# Designing an antibody Fv against an RNHCP domain protein

The target is an RNHCP domain-containing protein from Syntrophomonadaceae: MLKPEGVKLSIQCPACKRSSEEYSWTMKTAAMFSIGEDTCPGVLQVMLATLDGEGEYFDGYRMVCPRCHNGVNFDEIQLPAEEEIRAYAEAAGEEYRNLWL

The starting Fv, numbered sequentially along each chain: VH: EVQLQESGPSLVKPSQTLSLTCSVTGDSITSDRWSWIRKFPGNKLEYMGYISYSGSTNYHPSLKSRISITRDTSKNQYYLQLNSVTTEDTATYYCARGDLDYWGQGTSVTVSS VL: DIVLTQSPATLSVTPGDSVSLSCRASQSVKMLLHWYQQKSHESPRLLIKYASSSESGIPSRFSGSGSGTDFTLSINSVETEDFGMYFCQQDLTPLFTFGGGTKLEIK

Structure prediction before any mutation:
Amino acid sequence: MLKPEGVKLSIQCPACKRSSEEYSWTMKTAAMFSIGEDTCPGVLQVMLATLDGEGEYFDGYRMVCPRCHNGVNFDEIQLPAEEEIRAYAEAAGEEYRNLWL
Amino acid sequence: EVQLQESGPSLVKPSQTLSLTCSVTGDSITSDRWSWIRKFPGNKLEYMGYISYSGSTNYHPSLKSRISITRDTSKNQYYLQLNSVTTEDTATYYCARGDLDYWGQGTSVTVSS
Amino acid sequence: DIVLTQSPATLSVTPGDSVSLSCRASQSVKMLLHWYQQKSHESPRLLIKYASSSESGIPSRFSGSGSGTDFTLSINSVETEDFGMYFCQQDLTPLFTFGGGTKLEIK
């Protein structure tokens, strides 16, 4: 399980206003919400699904800010620009895009 | 560039209150969360607690009865008060940001008669 | 409360040796395990986040592995500047905890 190298995508926490890398959001979120054999999709996957008009499959997705530790709903974040998300996803690769932890 | 700097007395007598200041430059304490950590003789680290961006605090249970973390957002400073100190509170005290990516240089505090 | 147990307490090596430092958690911390280096008279320096993700500027000879309860920091070909204390830290709970540390010293 590898952090995407050479690229980053920042997401601002709507509570504390601090921006953190998508990778940090995914690691913290998955650790807090994966229970037993029930795994949690990475934040990038949810963002891509939303851009593709398939966000309903992740309705109610909650995230945890890696800096302030607040839980936030995915629909509360300001998505980065679509072009930025898609460039990050391409650089991160298919294995990372489909990551479930 | 983010910098944190601890200040306060280096010697405190038993039963008194230890008061320390963390001065933050290059970042605002109204974002993120802000921690106090201490290192005992023998190199053991203890996470004491934090004050969050909202002013909410959370303290290590063993310290809860005698610790207070406060802030002054106009000075961009946050503070540690530790009441009723004993020689067991002798340590190097650090302030640190968020996910502990930036630390102050540390301030050595001795509790002695 | 999550206890992190580091072993060995002291590791004496010659520069050029490769070493592994262990951190074990009393319960699963999943991937939320971080590694710090602290040299004499310095503040701790973050090396590795999330068990295996190296921080910017950290030499490639440092690597981390593990998940759940068992974690390892590896240093391939130790250099003289690597001697000092190494700590693991969990951030699963809002109040972090640290391991007891491993001292890496010259033989």
């Amino acid at each position: 399980m590898l952090k995407p190298e050479g690229v980053k995508l920042s997401i601002q926490c709507p509570a504390c206003k601090r921006s953190s890398e998508e990778y940090s959001w995914t690691m913290k979120t998955a650790a807090m919400f994966s229970i037993g054999e029930d795994t949690c999709p990475g934040v990038l996957q949810v963002m891509l699904a939303t851009l593709d008009g398939e966000g309903e499959y992740f309705d109610g997705y909650r995230m945890v800010c890696p800096r302030c530790h607040n839980g936030v709903n995915f629909d509360e974040i300001q998505l980065p620009a679509e072009e930025e998300i898609r460039a990050y996803a391409e650089a991160a690769g298919e294995e990372y895009r489909n990551l479930w932890l | 560039e983010v910098q944190l700097q601890e200040s306060g007395p280096s010697l405190v007598k038993p039963s008194q209150t230890l008061s320390l200041t963390c001065s933050v430059t290059g970042d605002s304490i109204t974002s993120d969360r802000w921690s106090w950590i201490r290192k005992f003789p023998g190199n053991k680290l203890e996470y004491m607690g934090y004050i969050s961006y909202s002013g909410s605090t959370n303290y290590h249970p063993s310290l809860k009865s005698r610790i207070s973390i406060t802030r002054d957002t106009s000075k961009n400073q946050y503070y540690l008060q530790l009441n009723s100190v004993t020689t067991e509170d002798t340590a190097t005290y650090y302030c640190a940001r968020g996910d502990l990516d930036y630390w102050g240089q540390g301030t050595s505090v001795t509790v002695s008669s | 409360d999550i206890v992190l147990t580091q072993s060995p307490a002291t590791l004496s090596v010659t520069p050029g040796d490769s070493v592994s430092l262990s951190c074990r958690a009393s319960q699963s911390v999943k991937m939320l395990l971080h590694w710090y280096q602290q040299k004499s008279h310095e503040s701790p320096r973050l090396l590795i986040k999330y068990a295996s993700s190296s921080e910017s500027g950290i030499p490639s000879r440092f690597s981390g592995s593990g998940s759940g309860t068992d974690f390892t920091l590896s240093i391939n070909s130790v250099e003289t500047e690597d001697f000092g204390m190494y700590f693991c830290q969990q951030d699963l709970t809002p109040l972090f905890t640290f391991g007891g540390g491993t001292k890496l010293e010259i033989k």

Every structure and binding verdict here comes from computation rather than experiment.

## The first and second CDR loops

Q: VH Y53 (CDR-H2) rests on target A15, C16 and C68, VL Y50 (CDR-L2) on target Y23, S24 and M27, and VL F96 (CDR-L3) on target H69. Which binds more strongly, the starting parent or VH Y53->K + VL Y50->F + VL F96->L?

A: The parent is predicted to be far stronger. The mutant has no reliable pose. Altering several aromatic contacts together may remove too much support.

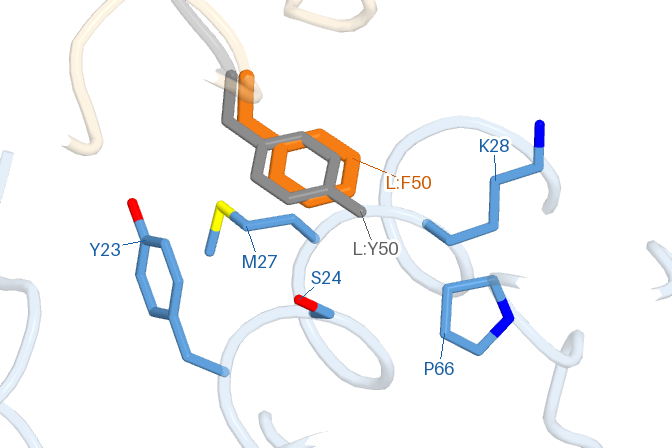
VL Y50->F near target Y23, S24 and M27, with old side chains gray, new ones orange and target residues blue. Throughout, dashed lines are the polar contacts of just the one model drawn; a bond that most other predictions lack is treated as absent in the text.

Q: VH S31 (CDR-H1) grazes target C16 and R18, VL L32 (CDR-L1) contacts target K28 and A31, and VL P94 (CDR-L3) brushes target H69. Any benefit from VH S31->V + VL L32->V + VL P94->I?

A: Yes, a predicted benefit, and this becomes the parent. VH V31 packs against target K17 and R18, and VL I94 against H69, while VL V32 makes only light contact. VH D32 gains a backbone hydrogen bond to target C16, and VH D99 a salt bridge to R67. Branched side chains may fill the interface better.

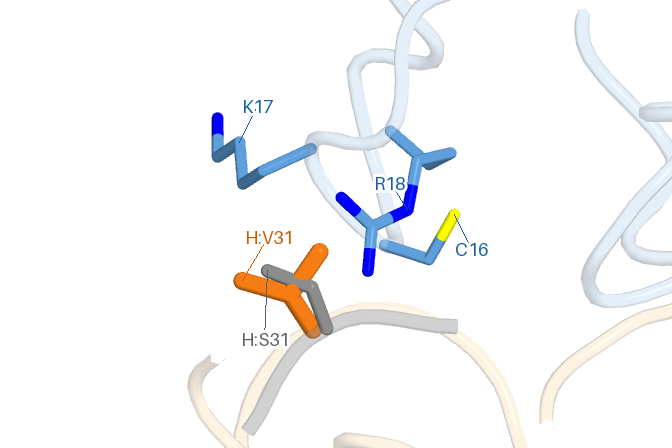
VH S31->V beside target C16, K17 and R18.

Q: VH V31 lies against target K17 and R18, VH Y53 covers target A15, C16 and C68, and VL S53 skims target K3 and Y23. Would VH V31->A + VH Y53->D + VL S53->R hurt the grip?

A: Yes, predicted binding weakens sharply. VL R53 gains a salt bridge to target E21, but both smaller VH residues lose their packing, and VH D32 loses its bond to target C16. That probably outweighs the gain.

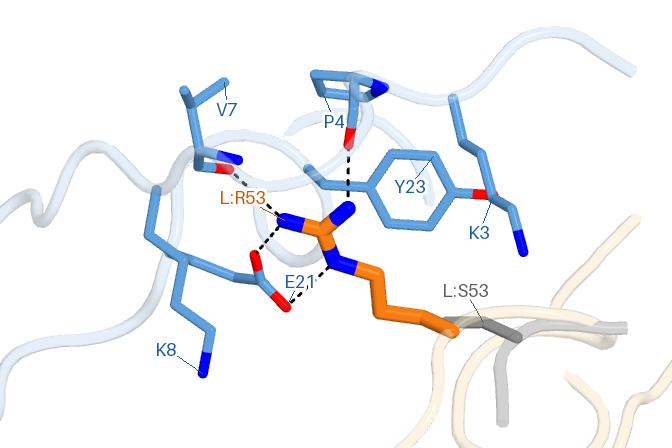
VL S53->R near target P4, V7, E21 and Y23.

Q: VH R33 touches target C68, VH T57 has no stable contact, and VL K30 hydrogen-bonds to the backbone of target A31 and S34. How does VH R33->I + VH T57->S + VL K30->H rank?

A: It appears stronger in the prediction and becomes the parent. VH I33 still contacts target C68, and VL H30 rests on A31 without the hydrogen bonds. VL L92 gains packing on target M32, though VL D91 loses its salt bridge to K28. Shedding positive charge may suit this basic surface.

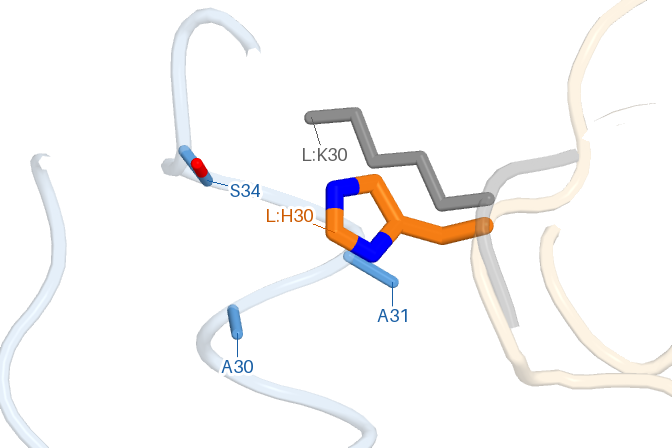
VL K30->H beside target A30, A31 and S34.

## VH position 27 and CDR-L3

Q: VH D27 (CDR-H1) forms a salt bridge with target R18, VL L92 packs against target A31 and M32, and VL I94 against C68 and H69. Does VH D27->S + VL L92->Q + VL I94->M help?

A: No, it is a large predicted liability, with no dependable pose. Losing a charge pair while making a hydrophobic contact polar could explain it.

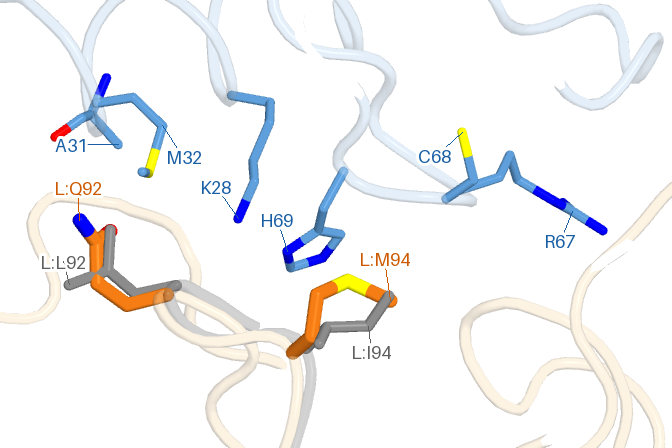
VL L92->Q + VL I94->M, overlaid on the parent's pose, near target A31, M32 and H69.

Q: VH D27 pairs with target R18, VH Y53 covers the target's C16 and C68, and VH R97 (CDR-H3) sits near the like charges of target R18 and R67. Would VH D27->Y + VH Y53->M + VH R97->W weaken binding?

A: Yes, greatly, by prediction. No trustworthy pose emerges. Any relief from repulsion may be outweighed by the lost acid and the rearranged bulk.

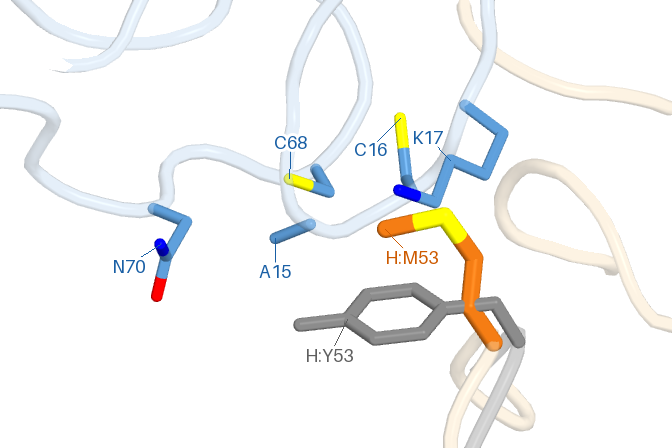
VH Y53->M, overlaid on the parent's pose, near target A15, C16 and C68.

Q: VL M31 grazes target L2 and M27, VL T93 grazes target K28 and H69, and VL I94 contacts target C68 and H69. Which is stronger, the parent or VL M31->G + VL T93->D + VL I94->D?

A: Neither; they look equivalent in the model, so the parent stays. VL D94 hydrogen-bonds to target H69, and VL D91 and F96 settle against it, perhaps replacing the isoleucine's packing.

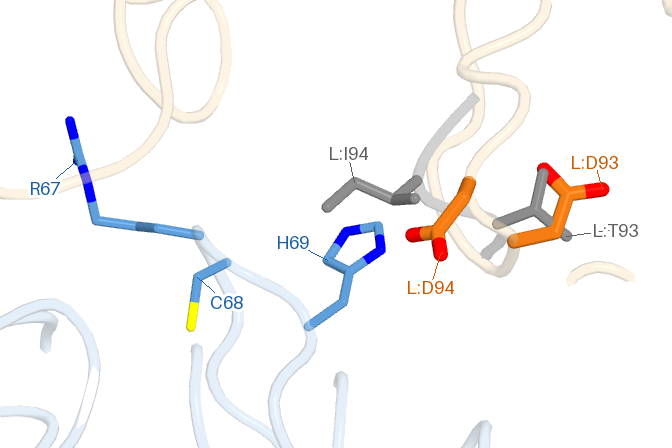
VL I94->D + VL T93->D near target R67, C68 and H69.

Q: VH D27 pairs with target R18, VL S53 now hydrogen-bonds to target K3, and VL T93 brushes target K28 and H69. Anything to gain from VH D27->Y + VL S53->A + VL T93->S?

A: Nothing; predicted binding falls steeply. VH Y27 hardly reaches target R18, and VL A53 merely packs on K3. VH D101 picks up target R18, but VH D32 loses its salt bridge to R67, suggesting a disturbed charge network.

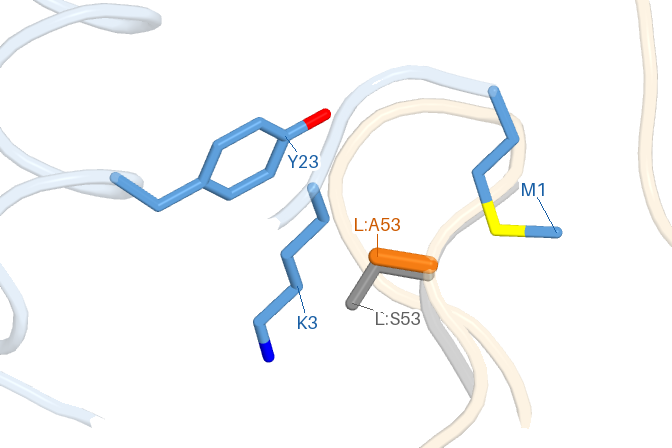
VL S53->A near target M1, K3 and Y23.

## CDR-H3 and its neighbours

Q: VH S54 and N58 (CDR-H2) make no lasting contact, while VH D101 (CDR-H3) forms a salt bridge with target R67. Would VH S54->D + VH N58->G + VH D101->S loosen the grip?

A: No, it is predicted to improve it, and this becomes the parent. None of the new residues holds the target steadily, and VL I94 loses contact with target C68. The contacts do not explain the gain.

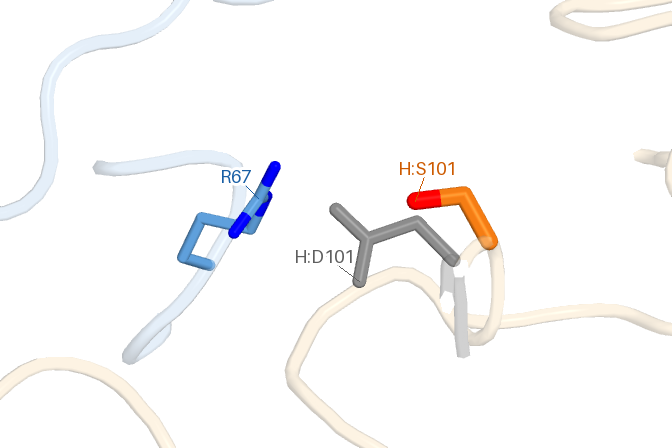
VH D101->S near target R67.

Q: VH D99 pairs with target R67, framework residue VL K49 skims target S24, and VL Y50 lies on the target's Y23–M27 helical stretch. Where does VH D99->T + VL K49->F + VL Y50->N rank?

A: Far below the parent in predicted strength, without a credible pose. Removing a salt bridge and a broad ring probably loosens both chains.

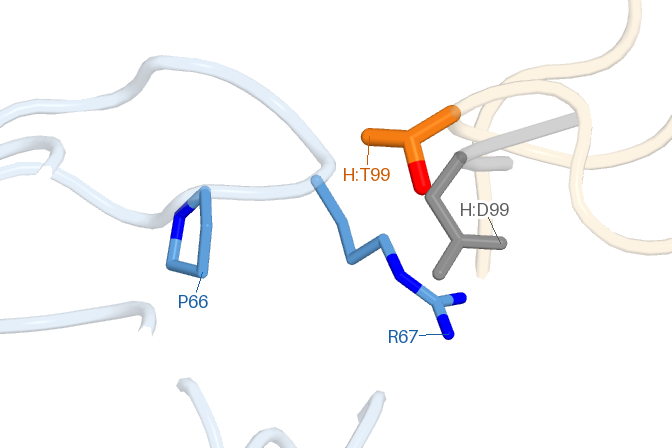
VH D99->T, overlaid on the parent's pose, near target P66 and R67.

Q: VH G98 just reaches target R67, VL L92 contacts target A31 and M32, and VL I94 contacts H69. Is there a benefit from VH G98->K + VL L92->F + VL I94->S?

A: No, the computed loss is large and the pose uncertain. A lysine beside target R67 could bring both crowding and repulsion.

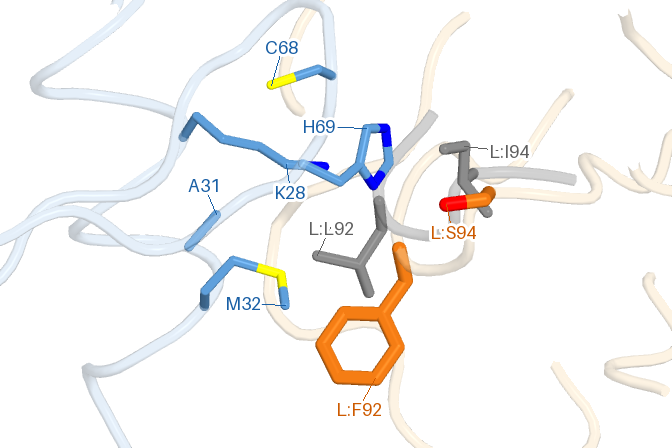
VL L92->F + VL I94->S near target A31, M32 and H69.

## CDR-L3 and its surroundings

Q: VL D91 and L92 make backbone hydrogen bonds to target K28, with VL L92 also on A31 and M32, while VL T93 grazes K28 and H69. Would VL D91->S + VL L92->F + VL T93->I cost binding?

A: Yes, heavily, in the prediction. Yet the backbone bonds and the packing at VL 92 survive, so the contacts explain little. Lost negative charge or a poorly fitting ring might contribute.

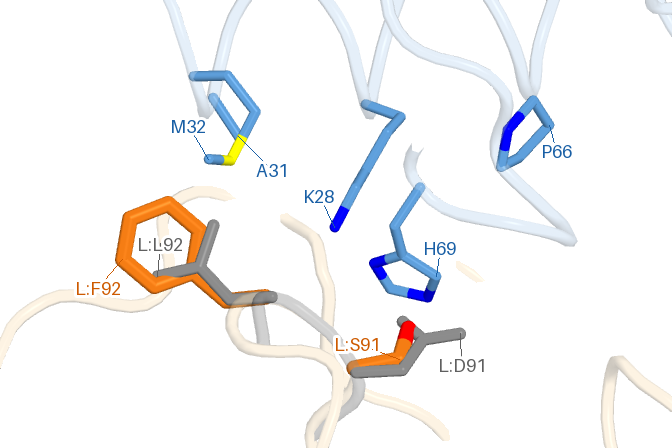
VL L92->F + VL D91->S near target K28, A31 and M32.

Q: VH D27 and D99 pair with target R18 and R67 respectively, and VL F96 lightly touches target H69. Which wins, the parent or VH D27->Y + VH D99->R + VL F96->L?

A: The parent, by a wide predicted margin. The mutant finds no convincing pose, plausibly because it removes both acids and puts an arginine opposite target R67.

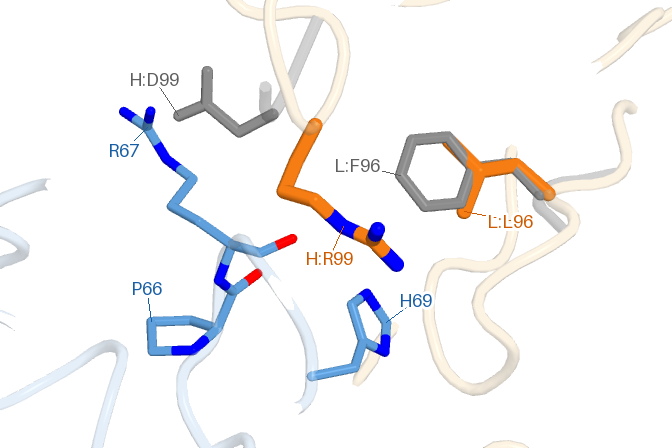
VH D99->R + VL F96->L, overlaid on the parent's pose, near target R67 and H69.

Q: VL S52 brushes target M1, VL D91 has a backbone bond to target K28, and VL F96 skims target H69. Any advantage in VL S52->E + VL D91->F + VL F96->A?

A: None; modelled binding is much weaker. VL E52 hydrogen-bonds to target M1 and VL F91 packs against R67 and H69, while VL A96 loses contact. These added contacts may not repay the removal of VL D91 and F96.

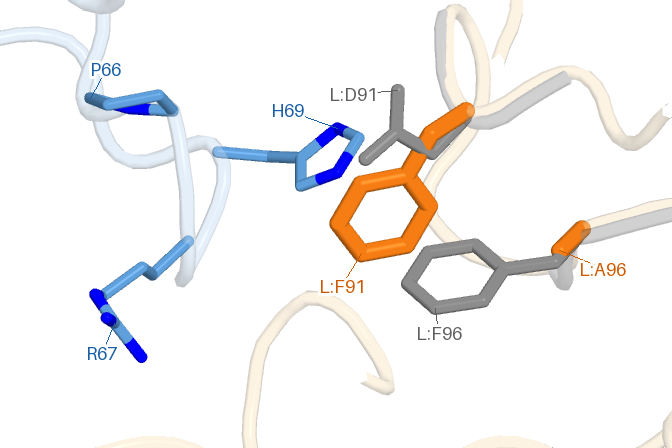
VL D91->F + VL F96->A near target P66, R67 and H69.

## CDR-H1 and the flanking tyrosines

Q: VH V31 contacts target K17 and R18, VH Y53 adds a hydrogen bond to target N70 to its packing, and VL L92 contacts target A31 and M32. Would VH V31->Q + VH Y53->S + VL L92->Y harm binding?

A: Yes, the expected drop is large. VL Y92 preserves the leucine's contacts, but VH Q31 holds only target K17 and VH S53 only C16. Thinner VH packing is a likely cause.

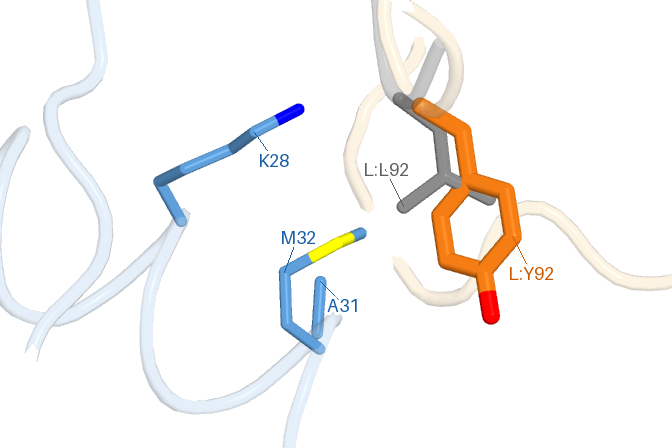
VL L92->Y near target K28, A31 and M32.

Q: VH D32 forms salt bridges with target R18 and R67, VL H30 rests on target A31, and VL Y50 on target Y23, S24 and M27. How does VH D32->F + VL H30->Y + VL Y50->V compare?

A: It is predicted to bind far more weakly, and its pose is unresolved. Phenylalanine cannot balance those arginines, and valine probably covers less of the helix.

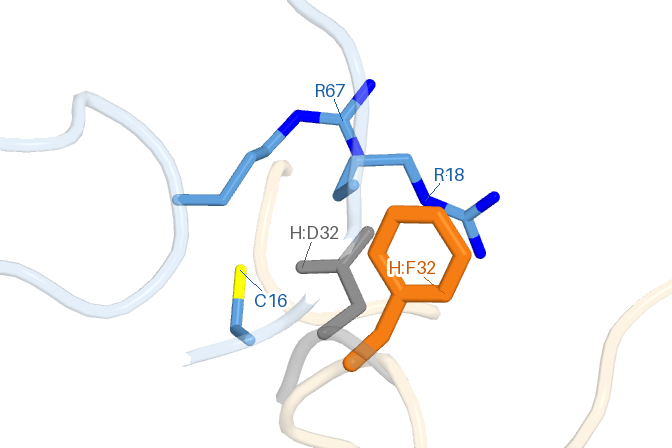
VH D32->F, overlaid on the parent's pose, near target C16, R18 and R67.

## What the target wants

The best design carries VH S31->V + R33->I + S54->D + T57->S + N58->G + D101->S and VL K30->H + L32->V + P94->I. It is predicted to bind far better than the start, with a confidently modelled interface.

Its sequence: VH: EVQLQESGPSLVKPSQTLSLTCSVTGDSITVDIWSWIRKFPGNKLEYMGYISYDGSSGYHPSLKSRISITRDTSKNQYYLQLNSVTTEDTATYYCARGDLSYWGQGTSVTVSS VL: DIVLTQSPATLSVTPGDSVSLSCRASQSVHMVLHWYQQKSHESPRLLIKYASSSESGIPSRFSGSGSGTDFTLSINSVETEDFGMYFCQQDLTILFTFGGGTKLEIK

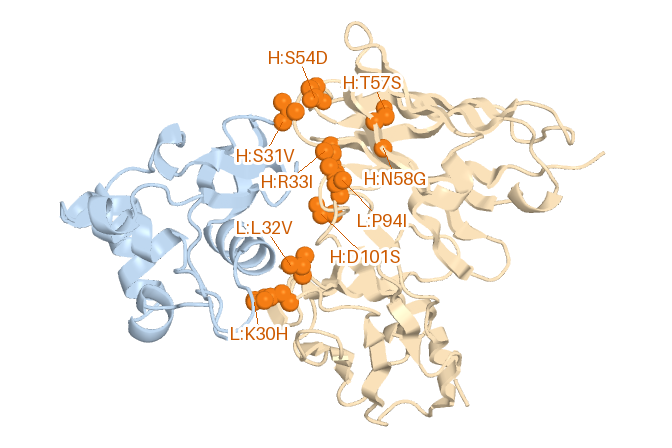
The final complex, with the target pale blue, the binder pale orange and side chains that differ from the start as orange spheres.

Mutations always came in groups, so no single one has an isolated effect. Taken together, the predictions favor acids at VH 27, 32 and 99, facing target R18 and R67; the acid at VH 101 appears dispensable. They favor tyrosine at VH 53 over the target's cysteines and at VL 50 on its helix, with branched hydrophobic residues at VH 31 and 33. In CDR-L3 they favor keeping VL D91, L92 and F96 around target K28, M32 and H69, while VL 94 accepts isoleucine or, in one combination, aspartate.

They argue against removing those acids or tyrosines, adding positive charge beside target R67, and placing an aromatic ring at VL 92.